Interviewer: What surface does this binder cover?

Designer: An exposed beta strand of a putative eukaryotic ADP-ribosylation factor, along with the preceding loop and a nearby helical patch. All structures and binding outcomes here are computed, and none has been measured.

Interviewer: The target's sequence is: MGNWLSKILSVKKETRILMIGLDAAGKTTILYKLKIGDVVTTIPTIGFNLETIDYKNLHFNVWDIGGQNKLRPLWRYYYSGTNAIIFVVDSNDDSERLDEARVVLFNVLNDDYLKGVPLLIFANKHDLPHAKSVSEIVKGLMLSSIKDREWYCQTSCATNGDGLYEGLDWLSSRLE

The starting 64-residue minibinder is: MRAELASWVEEFEGKTYYIVQAIYTLEEGGIIYRKINEYQVDTEEEQKELYKLVKEQAERVLNQ

This is the structural model for those sequences.
């Protein structure tokens, strides 16, 4: 796990990653496991929320997608220069939540600033007893329909770190 | 930790947006973490009232 930061920092250029997903999919736990999100905050979340983490040449924009607000020109600033997308989905979510995740995913993929950007999907919480298989997630999110970029779906358990290195290694090889 | 508050008006595609924003910044170990809470309301009056509430919230967060 610690070597992923070394790999991404060795790219020697500014690297901007957009991490998105529905609430409670596990985005914060992933950041914690990467040792770049272990900052504790008690700041209440009300209204529209975006989190950013900057470390050397690595920049994360972390977004809970699901609000009803239209994109404004200022919010597209956070999309500009994005080199990779990480989409986090809860493998144990019901089919209604998976459908919501699919709608959010394709809205993001259609954004002009994000065209052609490599996509890593973490099918997270895969350790839970009713978690969908990777094939069920690929089908439910309609990932096979994605033709305009490279994508990869990795099962993960962010709480123990399973799958994170494998997925992130795929992603970093696309950022060379 | 610090907090930066702003309010402004934007026009986009013929619609007027009244914005209030709070950005909380924490720097530690070479990492800059930001949490950005942004709100939209329909009128200038609502914006002024919301700004007061957001300012009070920021003061509570910074003083704990």
């Amino acid at each position: 796990m610690g070597n992923w930061l070394s790999k991404i920092l060795s790219v020697k250029k500014e690297t901007r990653i957009l991490m998105i997903g529905l609430d409670a999919a596990g985005k914060t736990t992933i950041l914690y496991k990467l040792k770049i999100g272990d900052v504790v905050t008690t700041i209440p979340t009300i209204g529209f929320n975006l989190e950013t983490i900057d470390y050397k040449n690595l920049h994360f924009n972390v977004w809970d997608i699901g609000g009803q607000n239209k994109l404004r020109p200022l919010w597209r600033y956070y999309y500009s220069g994005t080199n990779a997308i990480i989409f986090v989905v809860d493998s144990n979510d019901d089919s209604e939540r998976l459908d919501e995740a699919r709608v959010v995913l394709f809205n993001v993929l259609n954004d002009d600033y994000l065209k052609g950007v490599p996509l890593l999907i973490f099918a997270n919480k895969h350790d839970l007893p009713h978690a969908k298989s990777v094939s069920e997630i690929v089908k439910g999110l309609m990932l096979s329909s994605i033709k305009d970029r490279e994508w990869y779906c990795q099962t993960s358990c962010a709480t123990n770190g399973d799958g994170l290195y494998e997925g992130l290694d795929w992603l970093s090889s696309r950022l060379e | 930790m610090r907090a930066e508050l702003a309010s402004w008006v934007e026009e986009f595609e013929g619609k007027t947006y009244y914005i209030v924003q709070a950005i909380y910044t924490l720097e530690e170990g070479g990492i800059i973490y930001r949490k950005i809470n942004e709100y939209q309301v329909d009128t200038e009056e609502e914006q002024k009232e919301l700004y007061k509430l957001v300012k009070e919230q920021a003061e509570r967060v910074l003083n704990q």

How do they meet?

Designer: The binder's third strand pairs with the target's through backbone hydrogen bonds to target Phe48, Leu50, Thr52 and Asp54. Every swap changes a binder residue, and each variant is compared with the baseline, the best design so far.

Interviewer: Binder Leu26 touches target Val39, Ile31 touches target Tyr55, and Glu38 bonds with target Arg72 and Trp75. Which way would binding move with L26V/I31M/E38K?

Designer: Probably nowhere, so the baseline stays. Lys38 loses those bonds but keeps the backbone pairing and hydrogen-bonds to target Tyr78. Met31 adds target Ile36, while some contact with target Ile43 disappears. Gains and losses may cancel.

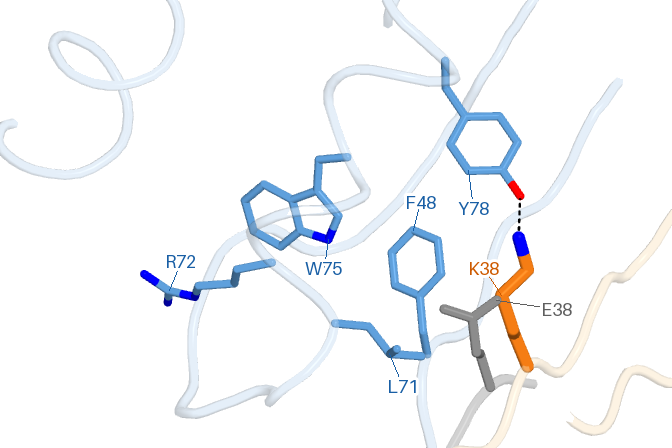
E38K is shown near target Phe48, Arg72, Trp75 and Tyr78, with the old side chain gray, the new one orange and target residues blue. These views use one predicted model apiece and draw its polar contacts as dashes; the text follows the consensus of the predictions, so the two can differ.

Interviewer: Binder Met1 touches target Ile43, and Arg34 pairs with target Thr52 and forms a salt bridge to Asp54. Does M1S/R34P strengthen binding?

Designer: No, predicted binding weakens sharply, and no reliable arrangement emerges. Proline lacks the backbone NH that strand pairing uses, making it the likelier culprit.

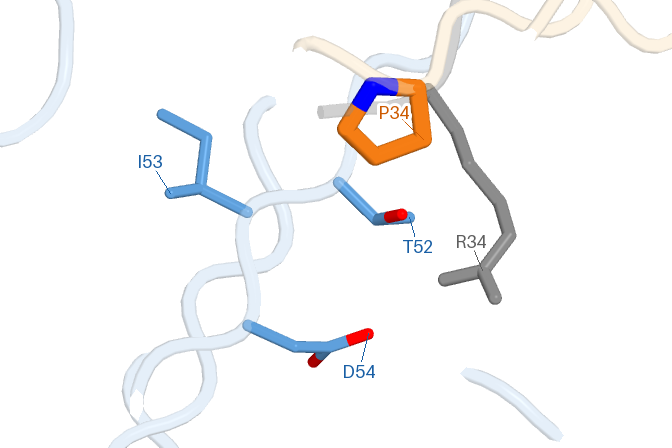
R34P is laid onto the baseline's pose beside target Thr52, Ile53 and Asp54.

Interviewer: Binder Ile31 lies against target Tyr55, Lys35 hydrogen-bonds to target Ile43 and Thr45, and Gln40 grazes target Arg72. Does binding rise after I31Y/K35V/Q40D?

Designer: Yes, it is predicted to rise, and this becomes the baseline. Tyr31 hydrogen-bonds to the backbone of target Lys35, binder Val35 rests on target Ile43, and Asp40 forms a salt bridge with target Arg72. Valine suits both a strand and a nonpolar neighbor, though any of the swaps could be responsible.

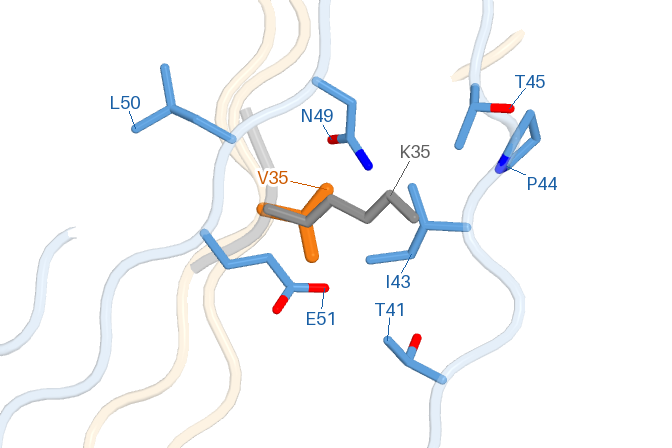
K35V is shown with target Ile43, Thr45 and Asn49.

Interviewer: Binder Tyr17 touches target Pro73, Tyr33 covers target Gly37, Val39 and Ile53, and Gln57 meets target Pro44 and Ile46. Should Y17F/Y33K/Q57H be avoided?

Designer: Yes, expected binding drops steeply, with no dependable placement of the binder. Trading a ring for a charge over a nonpolar patch may be costly, but Y33K is not isolated.

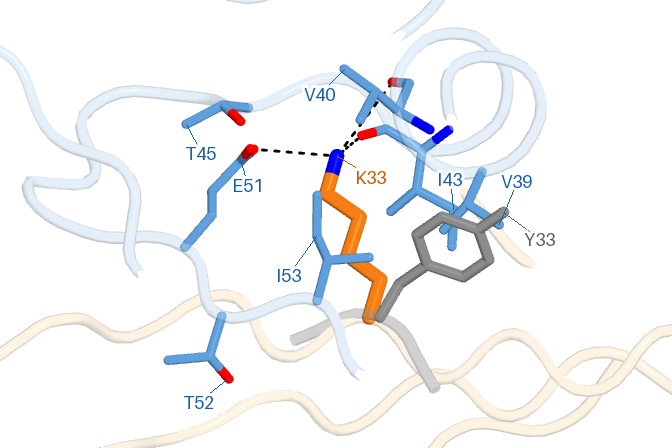
Y33K is shown with target Val39, Glu51 and Ile53.

Interviewer: Binder Leu26 touches target Val39, Tyr31 touches target Ile36 and Tyr55, and Tyr39 covers target Ile46 and Gly47. Where would L26Y/Y31L/Y39S send binding?

Designer: Downward, most likely. The binder shifts, Leu31 meets target Ile53, and neither Tyr26 nor Ser39 holds a consistent contact. Loosening both ends of the interface together may explain it.

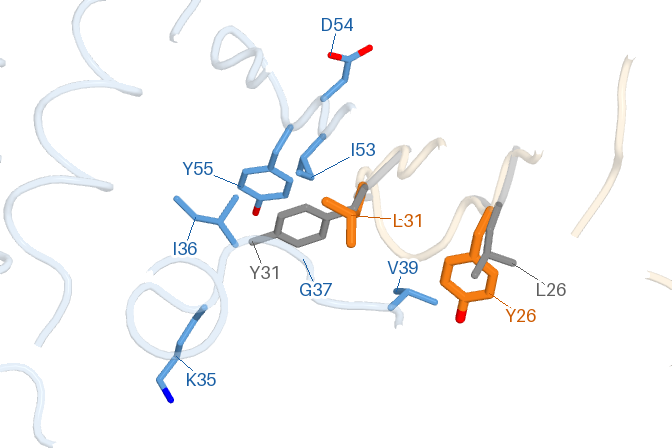
Y31L and L26Y are shown with target Ile36, Val39, Ile53 and Tyr55.

Interviewer: Binder Leu26 sits on target Val39, and binder Ile36 both pairs with and leans on target Leu50. Does L26F/I36L bring stronger binding?

Designer: No, modelled binding is far weaker. Phe26 retains target Val39, and Leu36 retains target Leu50 and adds Tyr78, although binder Tyr17 leaves target Pro73. These contacts do not explain so large a loss.

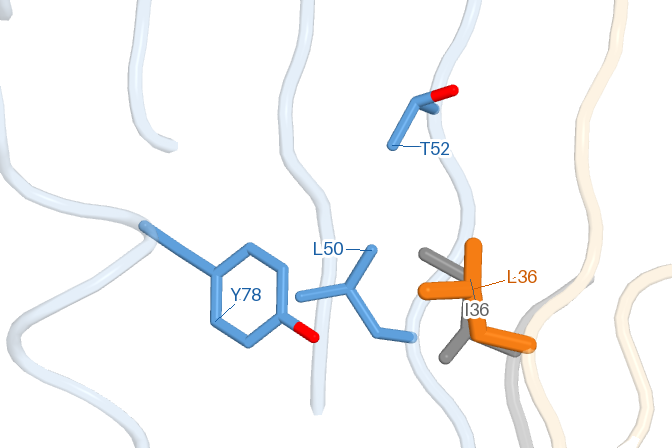
I36L is shown with target Leu50, Thr52 and Tyr78.

Interviewer: Binder Glu10 hydrogen-bonds to target Tyr77, Arg34 bridges to target Asp54, and Val35 touches target Ile43. Tell me whether binding rises after E10L/R34E/V35L.

Designer: No, it falls heavily in the prediction, leaving the binder's position uncertain. Glu34 would face a like charge in target Asp54, and Leu10 cannot supply the side-chain hydrogen bond. Either could contribute, as could Leu35.

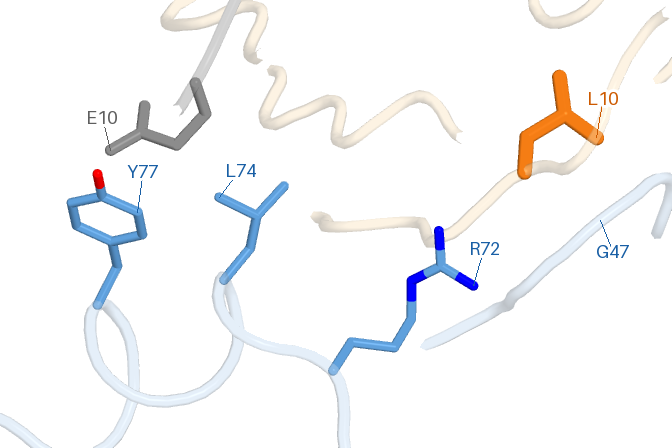
E10L is superimposed on the baseline's pose near target Arg72, Leu74 and Tyr77.

Interviewer: Binder Phe12, on the first strand, touches target Pro73 and Arg76, while Glu38 pairs with target Phe48 and touches Leu74. Is F12W/E38Y one to avoid?

Designer: No, it boosts predicted binding and is carried forward. Trp12 covers target Leu71, Pro73 and Leu74. Tyr38 nestles among target Phe48, Leu50, Leu74 and Tyr78, hydrogen-bonding to the last. Broad rings plausibly bury this hydrophobic surface better, though the two swaps' shares are unknown.

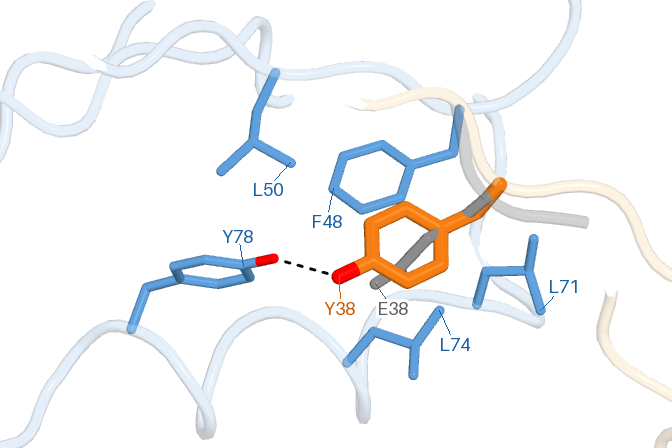
E38Y is shown with target Phe48, Leu50, Leu74 and Tyr78.

Interviewer: Binder Tyr31 engages target Lys35, Ile36 and Tyr55, and binder Tyr39 touches target Ile46. If the baseline acquires Y31V/Y39G, which way does binding go?

Designer: Upward, most likely, making this the new baseline. Val31 keeps target Tyr55, and Gly39 only brushes target Ile46. Binder Asn37 and Val54 now reach that isoleucine, and Tyr38 gains a backbone hydrogen bond to target Gly47. Removing bulk may let the strands pair further.

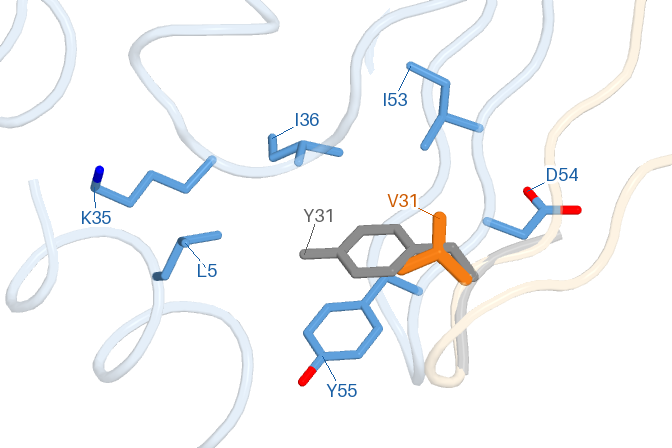
Y31V is shown with target Lys35, Ile36 and Tyr55.

Interviewer: Binder Tyr33 covers target Gly37, Val39 and Ile53, and Tyr38 occupies the hydrophobic pocket by target Phe48. Does Y33H/Y38M strengthen binding?

Designer: No, computed binding weakens greatly. His33 gains a hydrogen bond to target Glu51 but leaves Gly37, while Met38 loses target Leu50 and the bonds to Gly47 and Tyr78. The tyrosines probably fill these sites more completely.

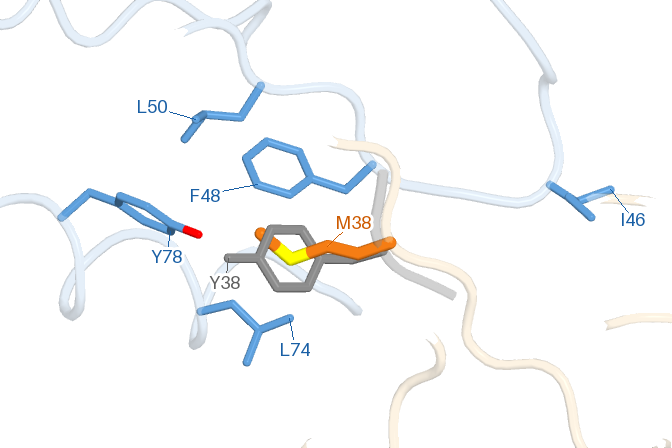
Y38M is shown with target Phe48, Leu50, Leu74 and Tyr78.

Interviewer: Binder Tyr17 touches target Lys70, and binder Ile36 lies against target Leu50 and Tyr78. Does binding rise after Y17W/I36E?

Designer: No, it is predicted to fall. Trp17 adds target Leu71 and Glu36 hydrogen-bonds to target Tyr78, but binder Tyr38 loses target Leu50. Placing a charge beside the hydrophobic pocket may cost more than the new contacts repay.

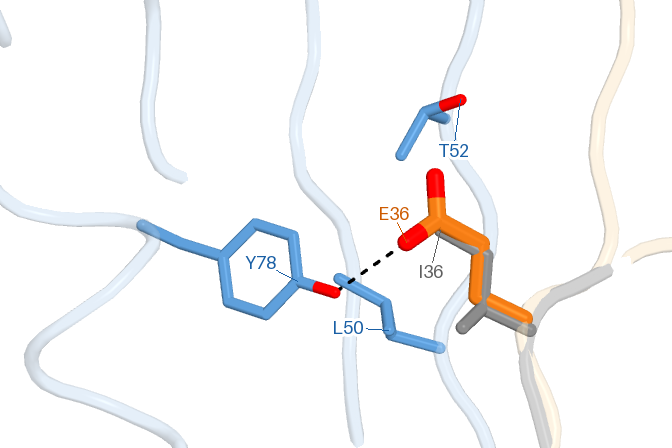
I36E is shown with target Leu50, Thr52 and Tyr78.

Interviewer: Binder Ile32 pairs with the backbone of target Asp54, and Val61, in the binder's helix, touches target Ile43. Should I32L/V61G be avoided?

Designer: Yes, expected binding drops. Leu32 preserves the pairing, but Gly61 has no lasting contact. Glycine removes a nonpolar side chain and may loosen the helix, while leucine generally favors strands less than isoleucine does.

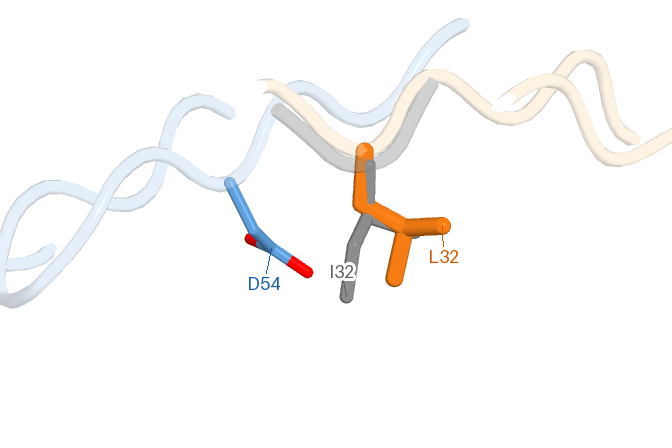
I32L is shown with target Asp54.

Interviewer: Binder Tyr38 fills the pocket by target Phe48, and Gly39 skims target Ile46. Which direction would binding take with Y38M/G39D?

Designer: Far downward, most likely, and no trustworthy complex emerges. Both variants with Met38 fare badly, which suggests the ring matters, though Asp39 could also be unwelcome beside nonpolar target Ile46.

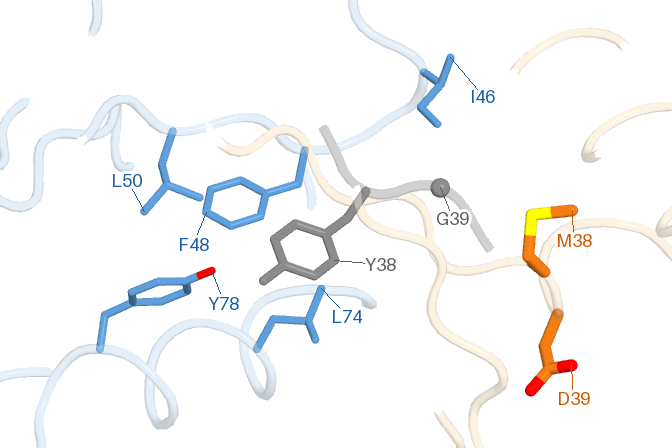
Y38M and G39D are laid onto the baseline's pose near target Ile46, Phe48, Leu50 and Tyr78.

Interviewer: Binder Asn37 hydrogen-bonds to the backbone of target Pro44 and touches Ile46, with binder Tyr38 in the pocket alongside. Does N37Q/Y38Q give stronger binding?

Designer: No, modelled binding weakens. The glutamines preserve the hydrogen bonds, but Gln38 loses packing against target Leu50, Leu74 and Tyr78. Hydrogen bonding apparently cannot replace hydrophobic coverage here.

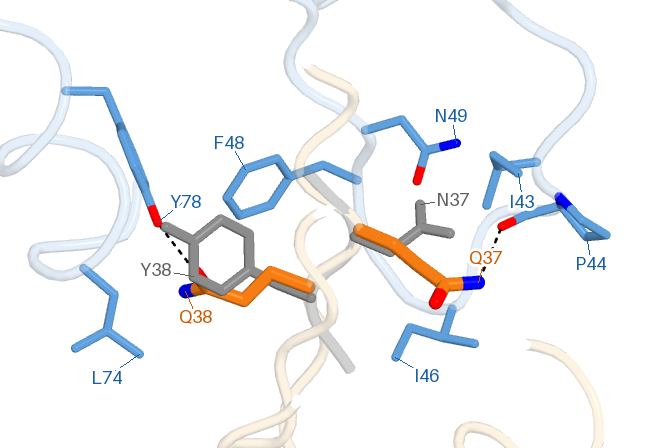
Y38Q and N37Q are shown with target Pro44, Ile46, Phe48 and Tyr78.

Interviewer: Binder Val35 touches target Ile43, while Asp40 now touches target Leu71 and forms a salt bridge with Lys70. Tell me whether V35L/D40P raises binding.

Designer: No, predicted binding falls sharply, without a settled docking position. Proline removes the charge and may distort the strand. Leu35 also appears in an earlier steep loss, so neither swap can be blamed alone.

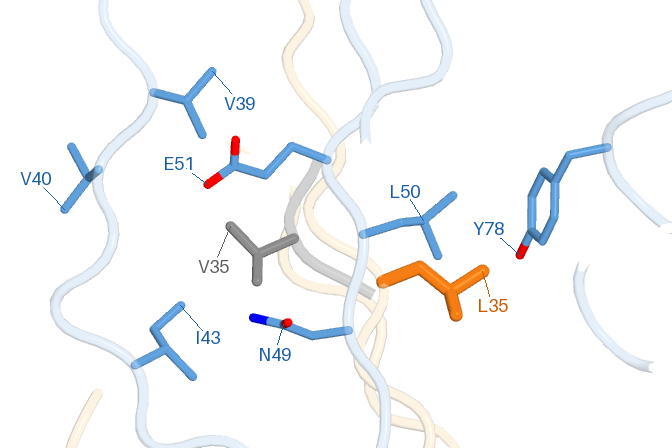
V35L is superimposed on the baseline's pose near target Ile43, Asn49 and Glu51.

Interviewer: Binder Val31 touches target Tyr55, and Tyr38 hydrogen-bonds to target Tyr78 from within the pocket. Should V31I/Y38F be avoided?

Designer: Not necessarily; it is predicted to be about neutral, and the baseline stays. Ile31 keeps target Tyr55, and Phe38 keeps the pocket contacts and backbone pairing without the hydroxyl's bond. The ring seems to matter more than its hydroxyl.

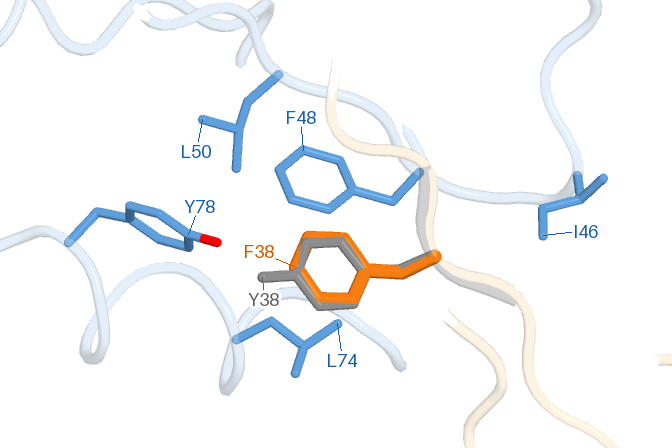
Y38F is shown with target Phe48, Leu50, Leu74 and Tyr78.

Interviewer: Binder Arg34 bridges to target Asp54, Asn37 holds target Pro44 and Ile46, and Tyr38 fills the pocket. Where would R34A/N37R/Y38A move binding?

Designer: Steeply downward, most likely, with no convincing bound arrangement. The alanines can neither form the salt bridge nor fill the pocket, and Arg37 may crowd the target's loop.

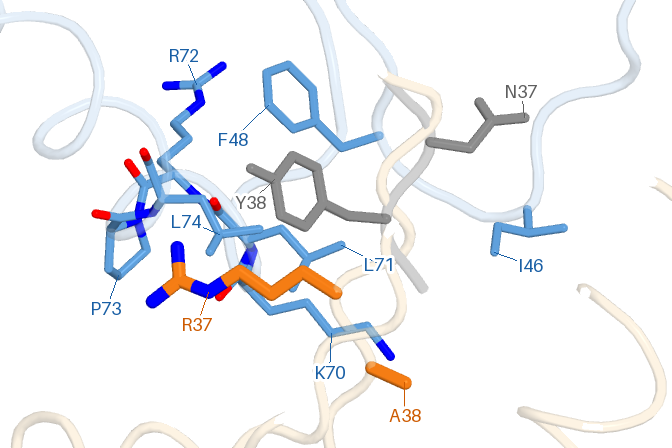
N37R and Y38A are laid onto the baseline's pose near target Ile46, Phe48 and Leu74.

Interviewer: Binder Tyr24 touches target Ile43, Arg34 bridges to target Asp54, and binder Ile36 meets target Leu50 and Tyr78. Does Y24Q/R34S/I36A strengthen binding?

Designer: No, computed binding is much weaker. Gln24 gains hydrogen bonds to target Thr42 and Ile43, but Ser34 and Ala36 retain only backbone pairing, and binder Trp12, Val35 and Asn37 lose contacts too. Strand pairing seems to need side-chain support.

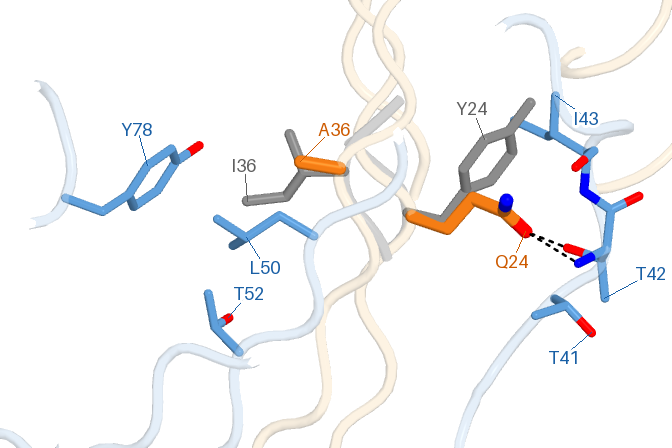
I36A and Y24Q are shown with target Thr42, Ile43, Leu50 and Tyr78.

Interviewer: Which design comes out best overall?

Designer: The one carrying F12W/I31V/K35V/E38Y/Y39G/Q40D relative to the start. It is predicted to bind far better, with a confidently modelled interface. Its sequence is: MRAELASWVEEWEGKTYYIVQAIYTLEEGGVIYRVINYGDVDTEEEQKELYKLVKEQAERVLNQ

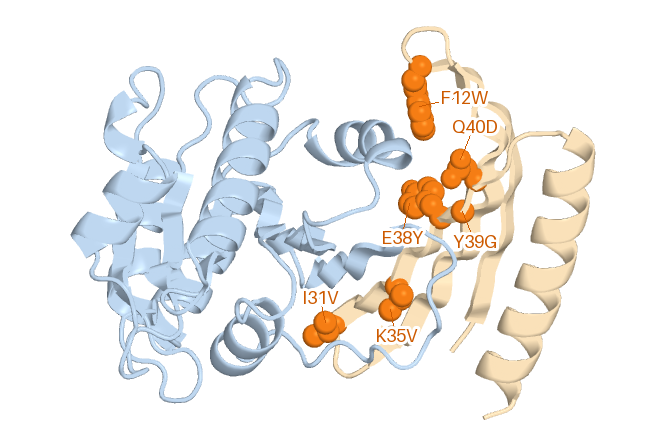
The whole final complex shows the target in pale blue and the binder in pale orange, with side chains that differ from the start as orange spheres.

Interviewer: What does this target want from a binder?

Designer: The predictions favor a strand whose positions 32, 34, 36 and 38 pair with the target's backbone from Asp54 to Gly47. Along it, they favor arginine at 34 opposite target Asp54, isoleucine at 36 against target Leu50 and Tyr78, and tyrosine or phenylalanine at 38 in the hydrophobic pocket.

Around that core, the favored binder places Tyr33 over target Val39 and Ile53, Val35 and Val61 against target Ile43, Trp12 on target Pro73 and Leu74, and Asp40 near target Lys70. Smaller residues at binder positions 31 and 39 do well as the valine and glycine pair.

The predictions argue against proline in the pairing strand, losing Arg34, replacing the rings of Tyr33 or Tyr38, and giving up beta-branched side chains at 32, 35, 36 or 61. Because the swaps come in groups, each of these preferences remains an inference.